Designing a minibinder against HpaR

The target is HpaR, the homoprotocatechuate degradation operon regulator from Alcaligenaceae.

Target sequence: MADAFQHTNLPHLLLHARETLMVRFRPVLAEEGLSEQQWRVLRHLYDIDILDAAGLASSCQVLAPSLTRMLRSLEAAGLIERKPDPDDLRRQMISLSVNGRALVQKLSPKIEAIYQVLEQRIGKDRLDHLYKEIHAMLALLERAERD

Starting binder sequence: SSNKEKAEYYLYKYDYYNAKADKAFQEALASDDGGEASALYIKTGFLEDTAERYYWKYEYYYQNQ

Predicted complex (target, then binder):
């Protein structure tokens, strides 16, 4: 039984690493009434500008029931705008509102301060390598799935 | 005790918190008070995060069956 697995359980290790990081970000988000999943959506829209709901679900790893409620909640808070695609009225295009963009910008220095602490604890070179290795892993795995 | 039993437990917890999120969300939609609605939307979001954490635990044990 000791030889059943030669590899550390990588998905579990990544889950643990993710939760260890998120413990640091959650209080900053909670001050603004934002859930972690809401922040993933708002931050992604800040970076991409506009995307449909299916694209948001896959890009932000948000489960479909949560995304449906979340988009209604963010719209009610005045943080996003959505409108039908004029070429397909069933397709909804989603972007940050002026207030949504302002909220992301307000949070940016607090978020960046957490990253500075992480750089001090982990080391900037080690953190940069971690980013590169994770991106490389995802690119290789996602390319194989397309092929 | 088994990974299958743990996966079933965590899926149940996901369903439980997802249902609580939906209830809070429906209460927010029904509220005539903007402050109450805002608080309920915030509650919905935190319940959704709780549900997500249980969903990832479910997937971990499901994949290890």
């Amino acid at each position: 039984m000791a030889d059943a697995f030669q590899h550390t359980n990588l998905p579990h290790l990544l889950l643990h690493a993710r939760e260890t990081l998120m413990v640091r970000f959650r209080p900053v988000l909670a001050e603004e009434g934002l859930s972690e999943q809401q922040w993933r959506v708002l931050r992604h829209l800040y970076d991409i500008d506009i995307l449909d709901a299916a694209g948001l679900a896959s890009s932000c790893q948000v489960l479909a029931p949560s995304l449906t409620r979340m988009l209604r909640s963010l719209e009610a808070a005045g943080l996003i705008e959505r409108k039908p695609d004029p070429d397909d009225l069933r397709r909804q295009m989603i972007s940050l509102s002026v207030n949504g963009r302002a909220l992301v910008q307000k949070l940016s220095p607090k978020i960046e301060a957490i990253y500075q602490v992480l750089e001090q604890r982990i080391g900037k070179d080690r953190l940069d390598h971690l980013y590169k290795e994770i991106h490389a892993m995802l690119a290789l795995l996602e390319r194989a799935e397309r092929d | 005790s088994s990974n299958k039993e743990k996966a079933e437990y965590y899926l149940y917890k996901y369903d439980y918190y997802n249902a609580k999120a939906d209830k809070a969300f429906q209460e927010a939609l029904a509220s005539d008070d903007g402050g109450e609605a805002s608080a309920l939307y915030i509650k919905t979001g935190f319940l959704e995060d709780t549900a997500e954490r249980y969903y990832w635990k479910y997937e971990y044990y499901y994949q290890n069956q």

All structures and outcomes below are computed predictions, plausible but untested by experiment.

1. Binder Y55, on helix 2, rests against target L63. Does Y55->W improve binding over the starting design, our first reference? Prediction: no, binding is neither better nor worse. Tryptophan covers the same leucine, and binder F46 adds a contact with target G33. Either aromatic ring seems adequate here, and the reference keeps Y55.

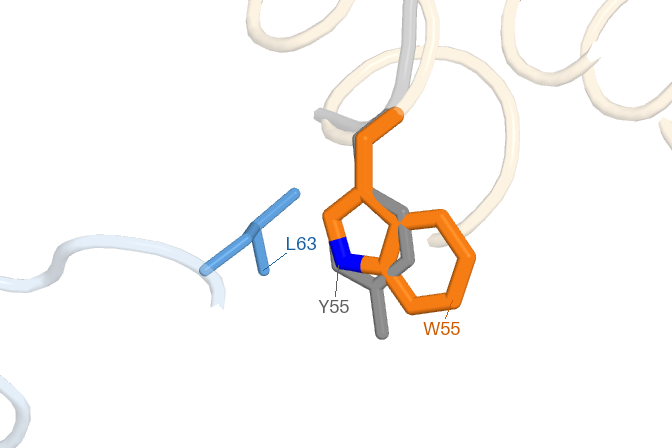
Y55->W beside target L63, with the old side chain gray, the new one orange and target residues blue. Only one of the repeated predictions is pictured each time, with dashes for its possible hydrogen bonds; a bond that most other predictions lack is treated as absent in the text.

2. Binder Y60, late in helix 2, touches target N9 and H12 and hydrogen-bonds to N9. Can Y60->M be regarded as beneficial? Prediction: yes, it is beneficial, and the variant becomes the reference. Methionine gives up N9 and lies against target H12 and L15, while binder T44 reaches target R69. A flexible, nonpolar chain probably fits this patch better than a rigid ring.

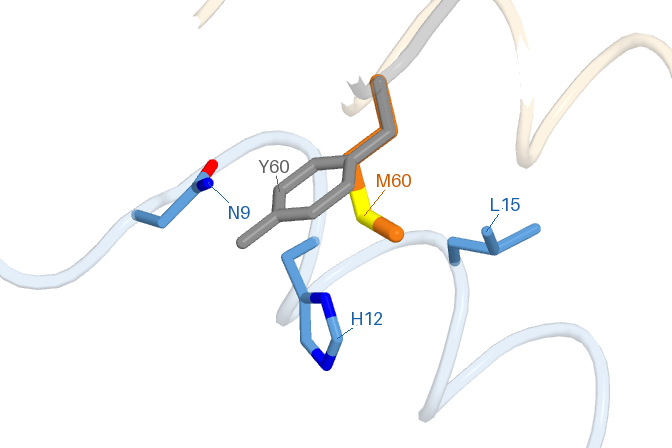
Y60->M with target N9, H12 and L15.

3. On binder helix 1, A21 grazes target R69, and F25 lies against target R69 and R72. Binder E48, on helix 2, forms a salt bridge with R69, touches target S66 and hydrogen-bonds through its backbone to target Q37. How do A21->G, F25->Y and E48->L look together? Prediction: poor; binding deteriorates sharply. No reliable bound arrangement emerges. Losing the acid and putting a flexible glycine in a helix could both contribute.

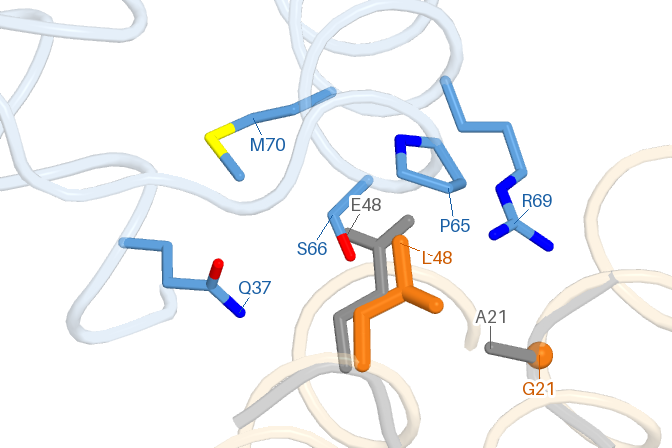
E48->L and A21->G with target Q37, P65, S66, R69 and M70.

4. Binder L29, on helix 1, touches target R72. Binder R53, on helix 2, pairs with target E36 but sits near the positive target R26, and binder Y55 meets target L63. Does binding get worse or better with L29->E, R53->E and Y55->W? Prediction: better, most likely, and all three enter the reference. E29 forms a salt bridge with R72 and E53 with R26. W55 stays on L63, while binder W56 leaves target L15 and R18. Since Y55->W alone made little difference, the new charge pairs are the likelier cause.

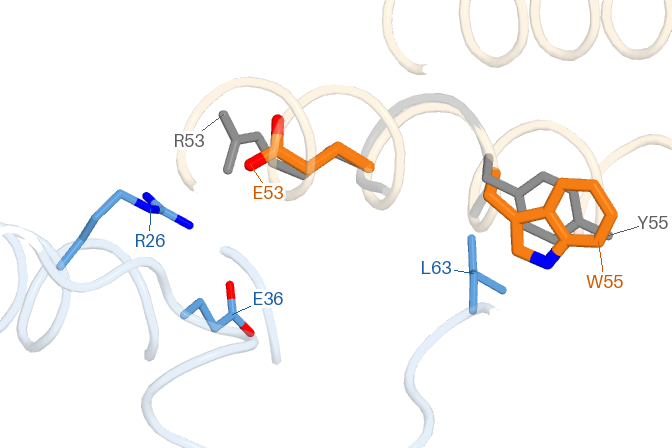
R53->E and Y55->W with target R26, E36 and L63.

5. Binder E48 pairs with target R69, while binder E52, one turn along, pairs with target R18 and R40 and touches target Q37. Claim: the variant with E48->I and E52->W binds about as well as the reference. True or false? Prediction: false; it binds far worse. The model cannot place the binder with confidence. Two bulky, nonpolar side chains probably suit this polar, arginine-rich surface badly.

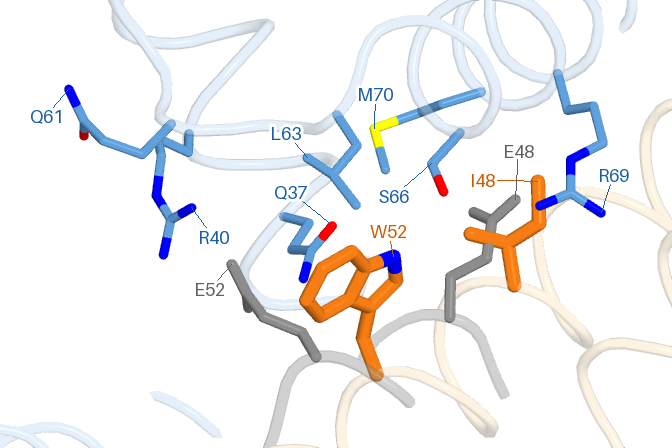
E52->W and E48->I with target Q37, R40, Q61, L63, S66, R69 and M70.

6. Binder E48 contacts target Q37, S66 and R69, and binder M60 lies on target H12 and L15. Does combining E48->N with M60->Y represent an improvement? Prediction: no, a large regression. N48 keeps Q37 and S66 but holds R69 by a hydrogen bond instead of a salt bridge. Y60 returns to target N9 and H12. Undoing the helpful methionine swap probably costs something, but the asparagine's share is unknown.

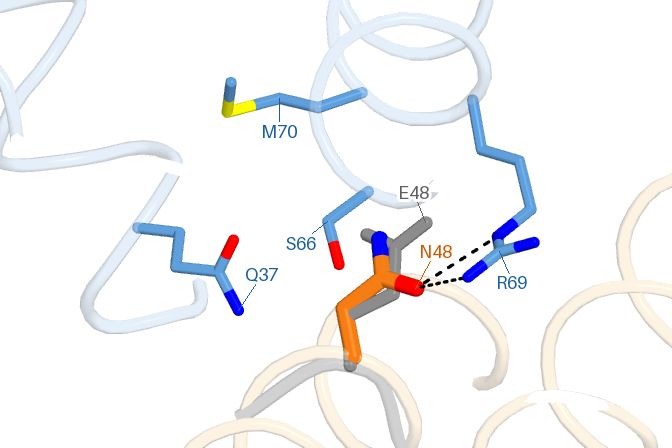
E48->N with target Q37, S66, R69 and M70.

7. Binder D22, on helix 1, forms a salt bridge with target R69, and binder I42, on helix 2, sits against target G33 in a loop. Can D22->F with I42->Q be regarded as beneficial? Prediction: no, it is strongly detrimental. F22 only brushes R69, binder T44 loses that arginine, and Q42 still meets G33. The broken charge pair is a plausible cause, though the polar glutamine may also matter.

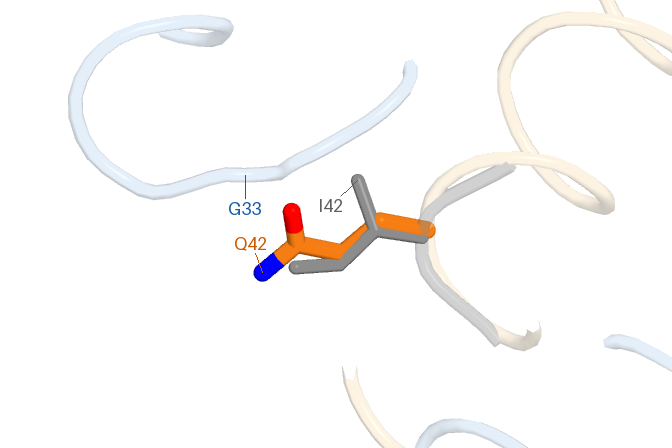
I42->Q beside target G33.

8. Binder G35, on helix 2, has no lasting contact with the target. How does G35->E look for binding? Prediction: unremarkable, with binding about unchanged. The glutamate finds no steady partner either, which suggests that an added acid needs a target residue within reach to help. The reference keeps G35.

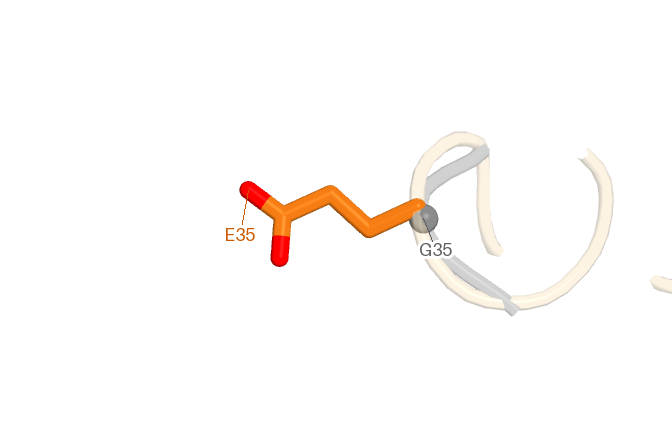
G35->E, with no target residue close enough to be drawn.

9. Binder N18, on helix 1, hydrogen-bonds to target R69, and binder K57, on helix 2, skims target L15 and E19. Does binding get worse or better with N18->H and K57->E? Prediction: much worse, most likely. H18 keeps the bond and adds target P65, while E57 meets L15 but brings a negative charge near E19. Binder E48 gains a hydrogen bond to target S66, yet it and binder T44 no longer pack against R69. Repulsion and looser packing could each be responsible.

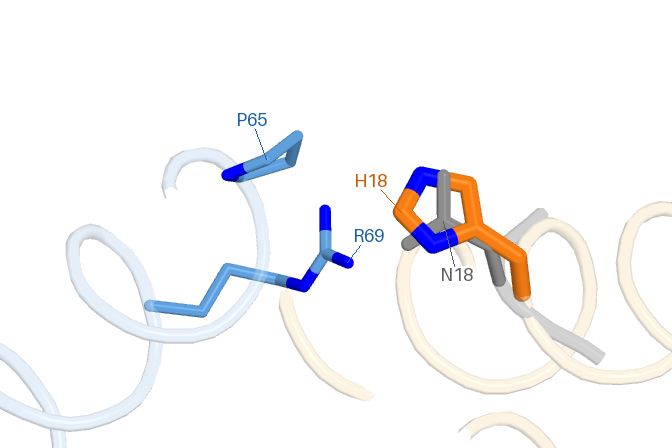
N18->H with target P65 and R69.

10. Binder I42 lies against target G33. Claim: the I42->L variant and the reference bind about equally. True or false? Prediction: false; the variant binds worse. Leucine still touches G33, but binder F46 loses target G33 and S35, and binder T44 loses target R69. The two side chains are isomers, so shape is the likely issue: isoleucine's branch near the backbone may help seat helix 2 against the loop.

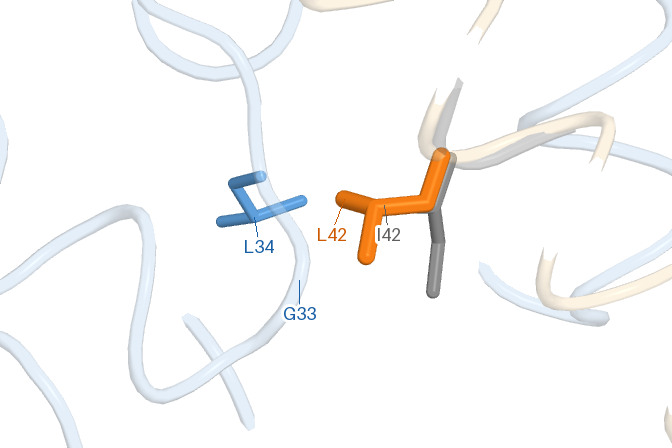
I42->L with target G33 and L34.

11. Binder T50, on helix 2, has no steady partner, binder E53 pairs with target R26, and binder W55 covers target L63. Does the variant with T50->I, E53->R and W55->Y improve binding? Prediction: no, it is neither better nor worse, so the reference stands. I50 finds no partner and Y55 keeps L63. R53 touches target E19 and pairs with target E36, despite the nearby R26. Position 53 seems able to use either charge, which points to E29 as the source of variant 4's gain without isolating it.

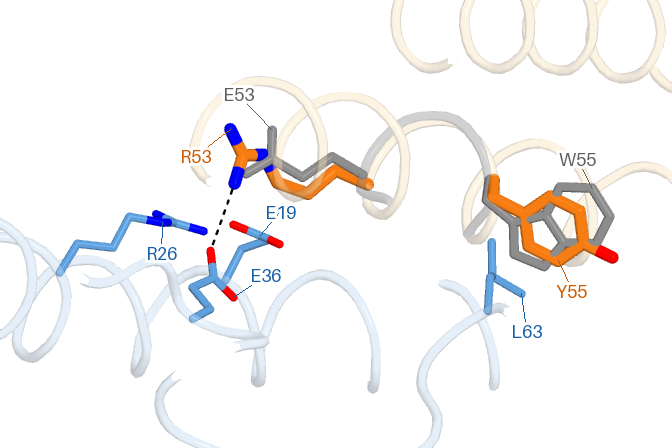
E53->R and W55->Y with target E19, R26, E36 and L63.

12. Binder A21 is just within reach of target R69, binder E48 pairs with that arginine, and binder E52 pairs with target R18 and R40. Can A21->D, E48->T and E52->S together be regarded as beneficial? Prediction: no, they are detrimental. D21 makes a new salt bridge to R69, but T48 retains only the backbone bond to target Q37, and S52 hardly reaches Q37. Binder G45 gains a backbone bond to target S35, while binder T44 loses R69. The new contacts apparently cannot replace those lost along helix 2.

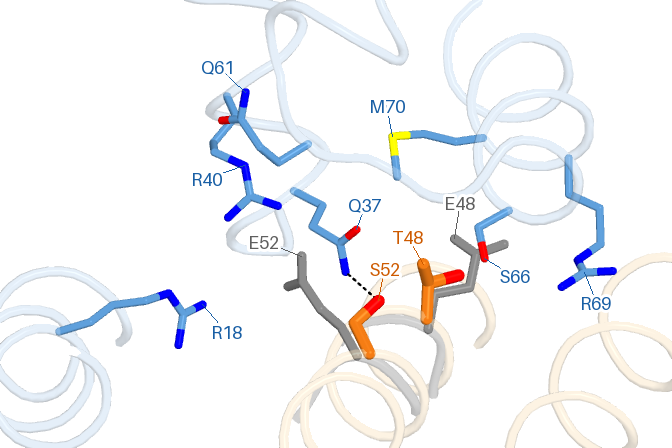
E48->T and E52->S with target R18, Q37, R40, Q61, S66, R69 and M70.

13. Binder E29 forms a salt bridge with target R72, as binder E52 does with target R18 and R40. How do E29->R and E52->L look for binding? Prediction: very poor, with no dependable docking. Arginine at 29 would face another arginine, and leucine at 52 cannot make polar side-chain contacts. Either might explain the drop.

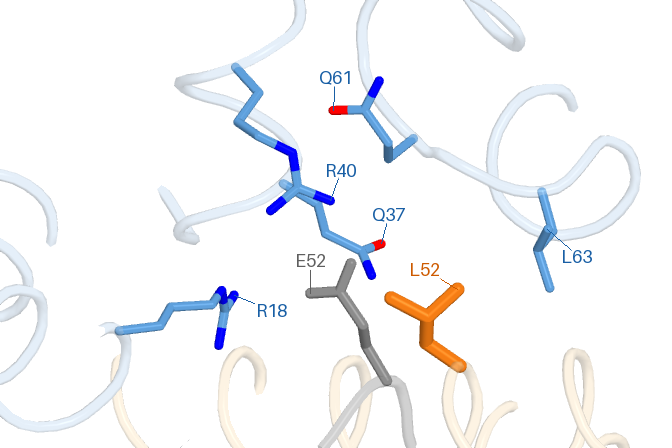
E52->L with target R18, Q37, R40, Q61 and L63.

14. Binder E48 touches target Q37 and S66 and forms a salt bridge with target R69. Does binding get worse or better with E48->Q alone? Prediction: worse, most likely. Glutamine keeps all three partners but offers R69 a neutral hydrogen bond, and binder W56 regains target L15 and R18. With size nearly constant, the charge appears useful for a side chain of this length in this setting.

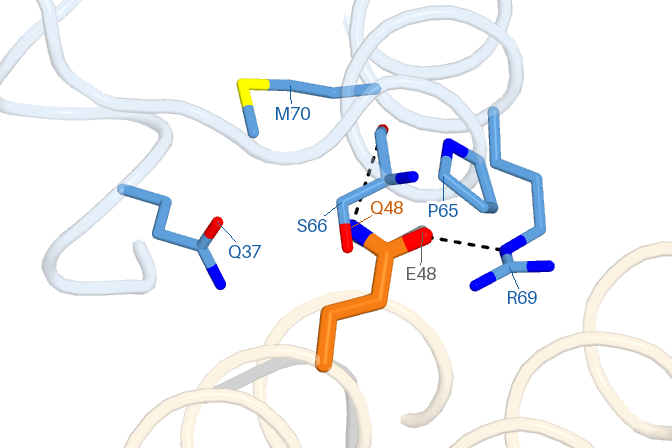
E48->Q with target Q37, P65, S66, R69 and M70.

15. Binder I42 meets target G33, and binder E48 pairs with target R69. Claim: the variant with I42->M and E48->L binds about as well as the reference. True or false? Prediction: false; it binds worse. M42 stays on G33, and L48 keeps target Q37, S66 and R69 but without the salt bridge. Binder N18 gains a backbone bond to R69 as binder T44 loses contact. Both positions have already proved sensitive to single swaps, so both may contribute.

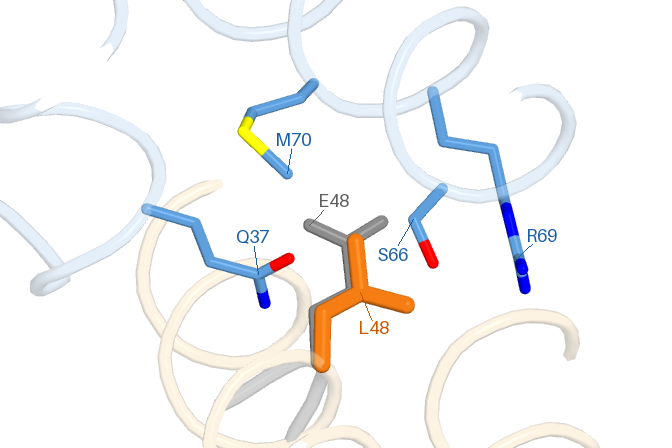
E48->L with target Q37, S66, R69 and M70.

16. Binder E48 pairs with target R69, and binder E52 pairs with target R18 and R40 while lying near the acidic target E36. Does the variant with E48->D and E52->D represent an improvement? Prediction: yes, an improvement, and it becomes the reference. D48 keeps the R69 salt bridge and hydrogen-bonds to target S66. D52 trades its salt bridges for hydrogen bonds to target Q37 and S66, and touches target L63. Further along the binder, W56 gains target L63, K57 target L15 and M60 target P11. The shorter acids may let helix 2 settle closer, though neither is tested alone.

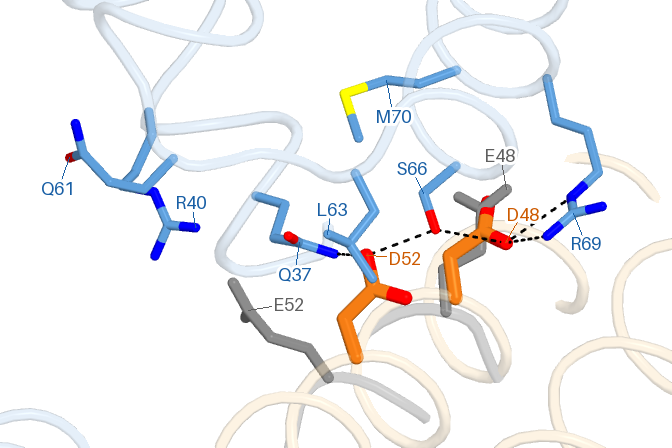
E52->D and E48->D with target Q37, R40, Q61, L63, S66, R69 and M70.

17. Binder A21 grazes target R69, binder D22 pairs with it, and binder E53 now pairs with target R18 and R26. Can A21->R, D22->G and E53->T be regarded as beneficial? Prediction: no, they are strongly detrimental. R21 hydrogen-bonds to target S66 but puts a positive charge against R69, and neither G22 nor T53 holds a partner. Binder N18 and T44 lose R69, and binder Y14 loses target L63. Replacing salt bridges with repulsion probably unsettles the interface.

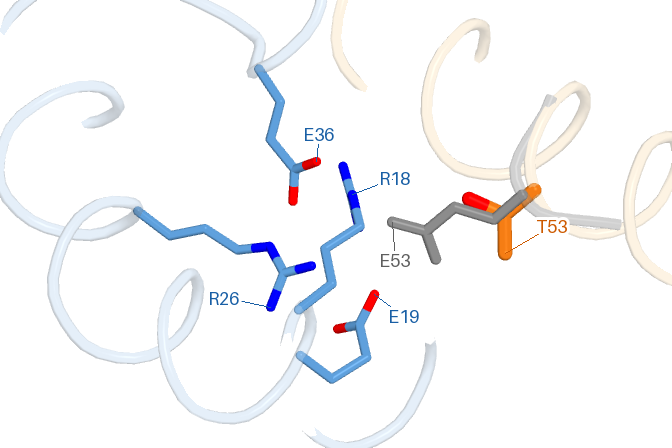
E53->T with target R18, E19, R26 and E36.

18. Binder D48 hydrogen-bonds to target S66 and forms a salt bridge with target R69. How does D48->N look for binding? Prediction: unremarkable, with little change, so D48 stays. N48 hydrogen-bonds to R69 and the backbone of S66, while binder D49 gains a bond to target S35 and stops packing on target E36. Unlike in variant 14, losing the charge costs little, perhaps because a short polar side chain fits well alongside binder D52.

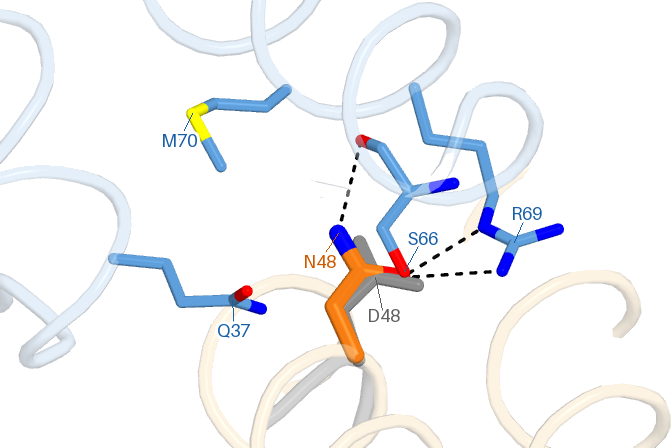
D48->N with target Q37, S66, R69 and M70.

19. Binder Y14, on helix 1, and W56, on helix 2, both lie against target L63. Does binding get worse or better with Y14->T and W56->I? Prediction: much worse, most likely. T14 loses contact, and I56 moves to target L15, which binder K57 leaves. Binder D52 exchanges its bonds to target Q37 and S66 for a salt bridge with target R40, and binder D48 gains a backbone bond to Q37. Removing two rings from L63 probably weakens the packing and shifts the neighboring polar contacts.

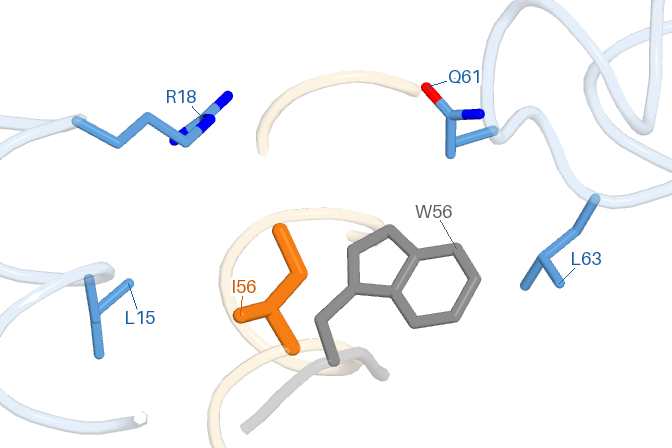
W56->I with target L15, R18, Q61 and L63.

The best design is variant 16, which carries L29->E, E48->D, E52->D, R53->E, Y55->W and Y60->M. It is predicted to bind far better than the starting design, with a confidently modelled interface.

Final binder sequence: SSNKEKAEYYLYKYDYYNAKADKAFQEAEASDDGGEASALYIKTGFLDDTADEYWWKYEMYYQNQ

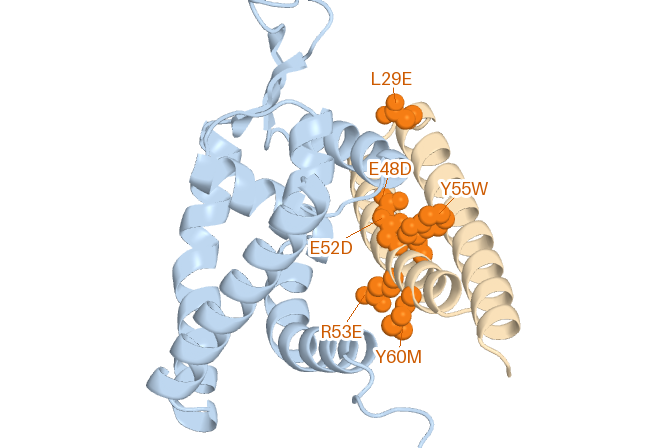
The final complex, with the target pale blue, the binder pale orange and side chains that differ from the start as orange spheres.

The predictions favor acidic and polar groups facing the target's arginines. Binder N18, D22 and D48 surround target R69, and binder E29 pairs with target R72. Short side chains do best at binder 48 and 52, bonding to target S66 and Q37 beside binder D49, which also grips Q37. With D52 present, position 48 accepts aspartate or asparagine. Binder 53 can take either charge, at least before those two acids are shortened.

Around this polar center, the predictions favor aromatic rings at binder 14, 55 and 56 against target L63, with tyrosine or tryptophan serving at 55. They also favor methionine at binder 60 by target P11 and H12, and isoleucine at binder 42 on target G33. Binder F25, Y41 and F46 add packing, though none is varied alone.

The swaps to avoid, judged mostly from combined changes, are nonpolar side chains at binder 48 or 52, loss of binder D22, and smaller replacements for the rings around target L63. Like charges also fare badly in the predictions: arginine facing target R69 or R72, and an acid at binder 57 beside target E19.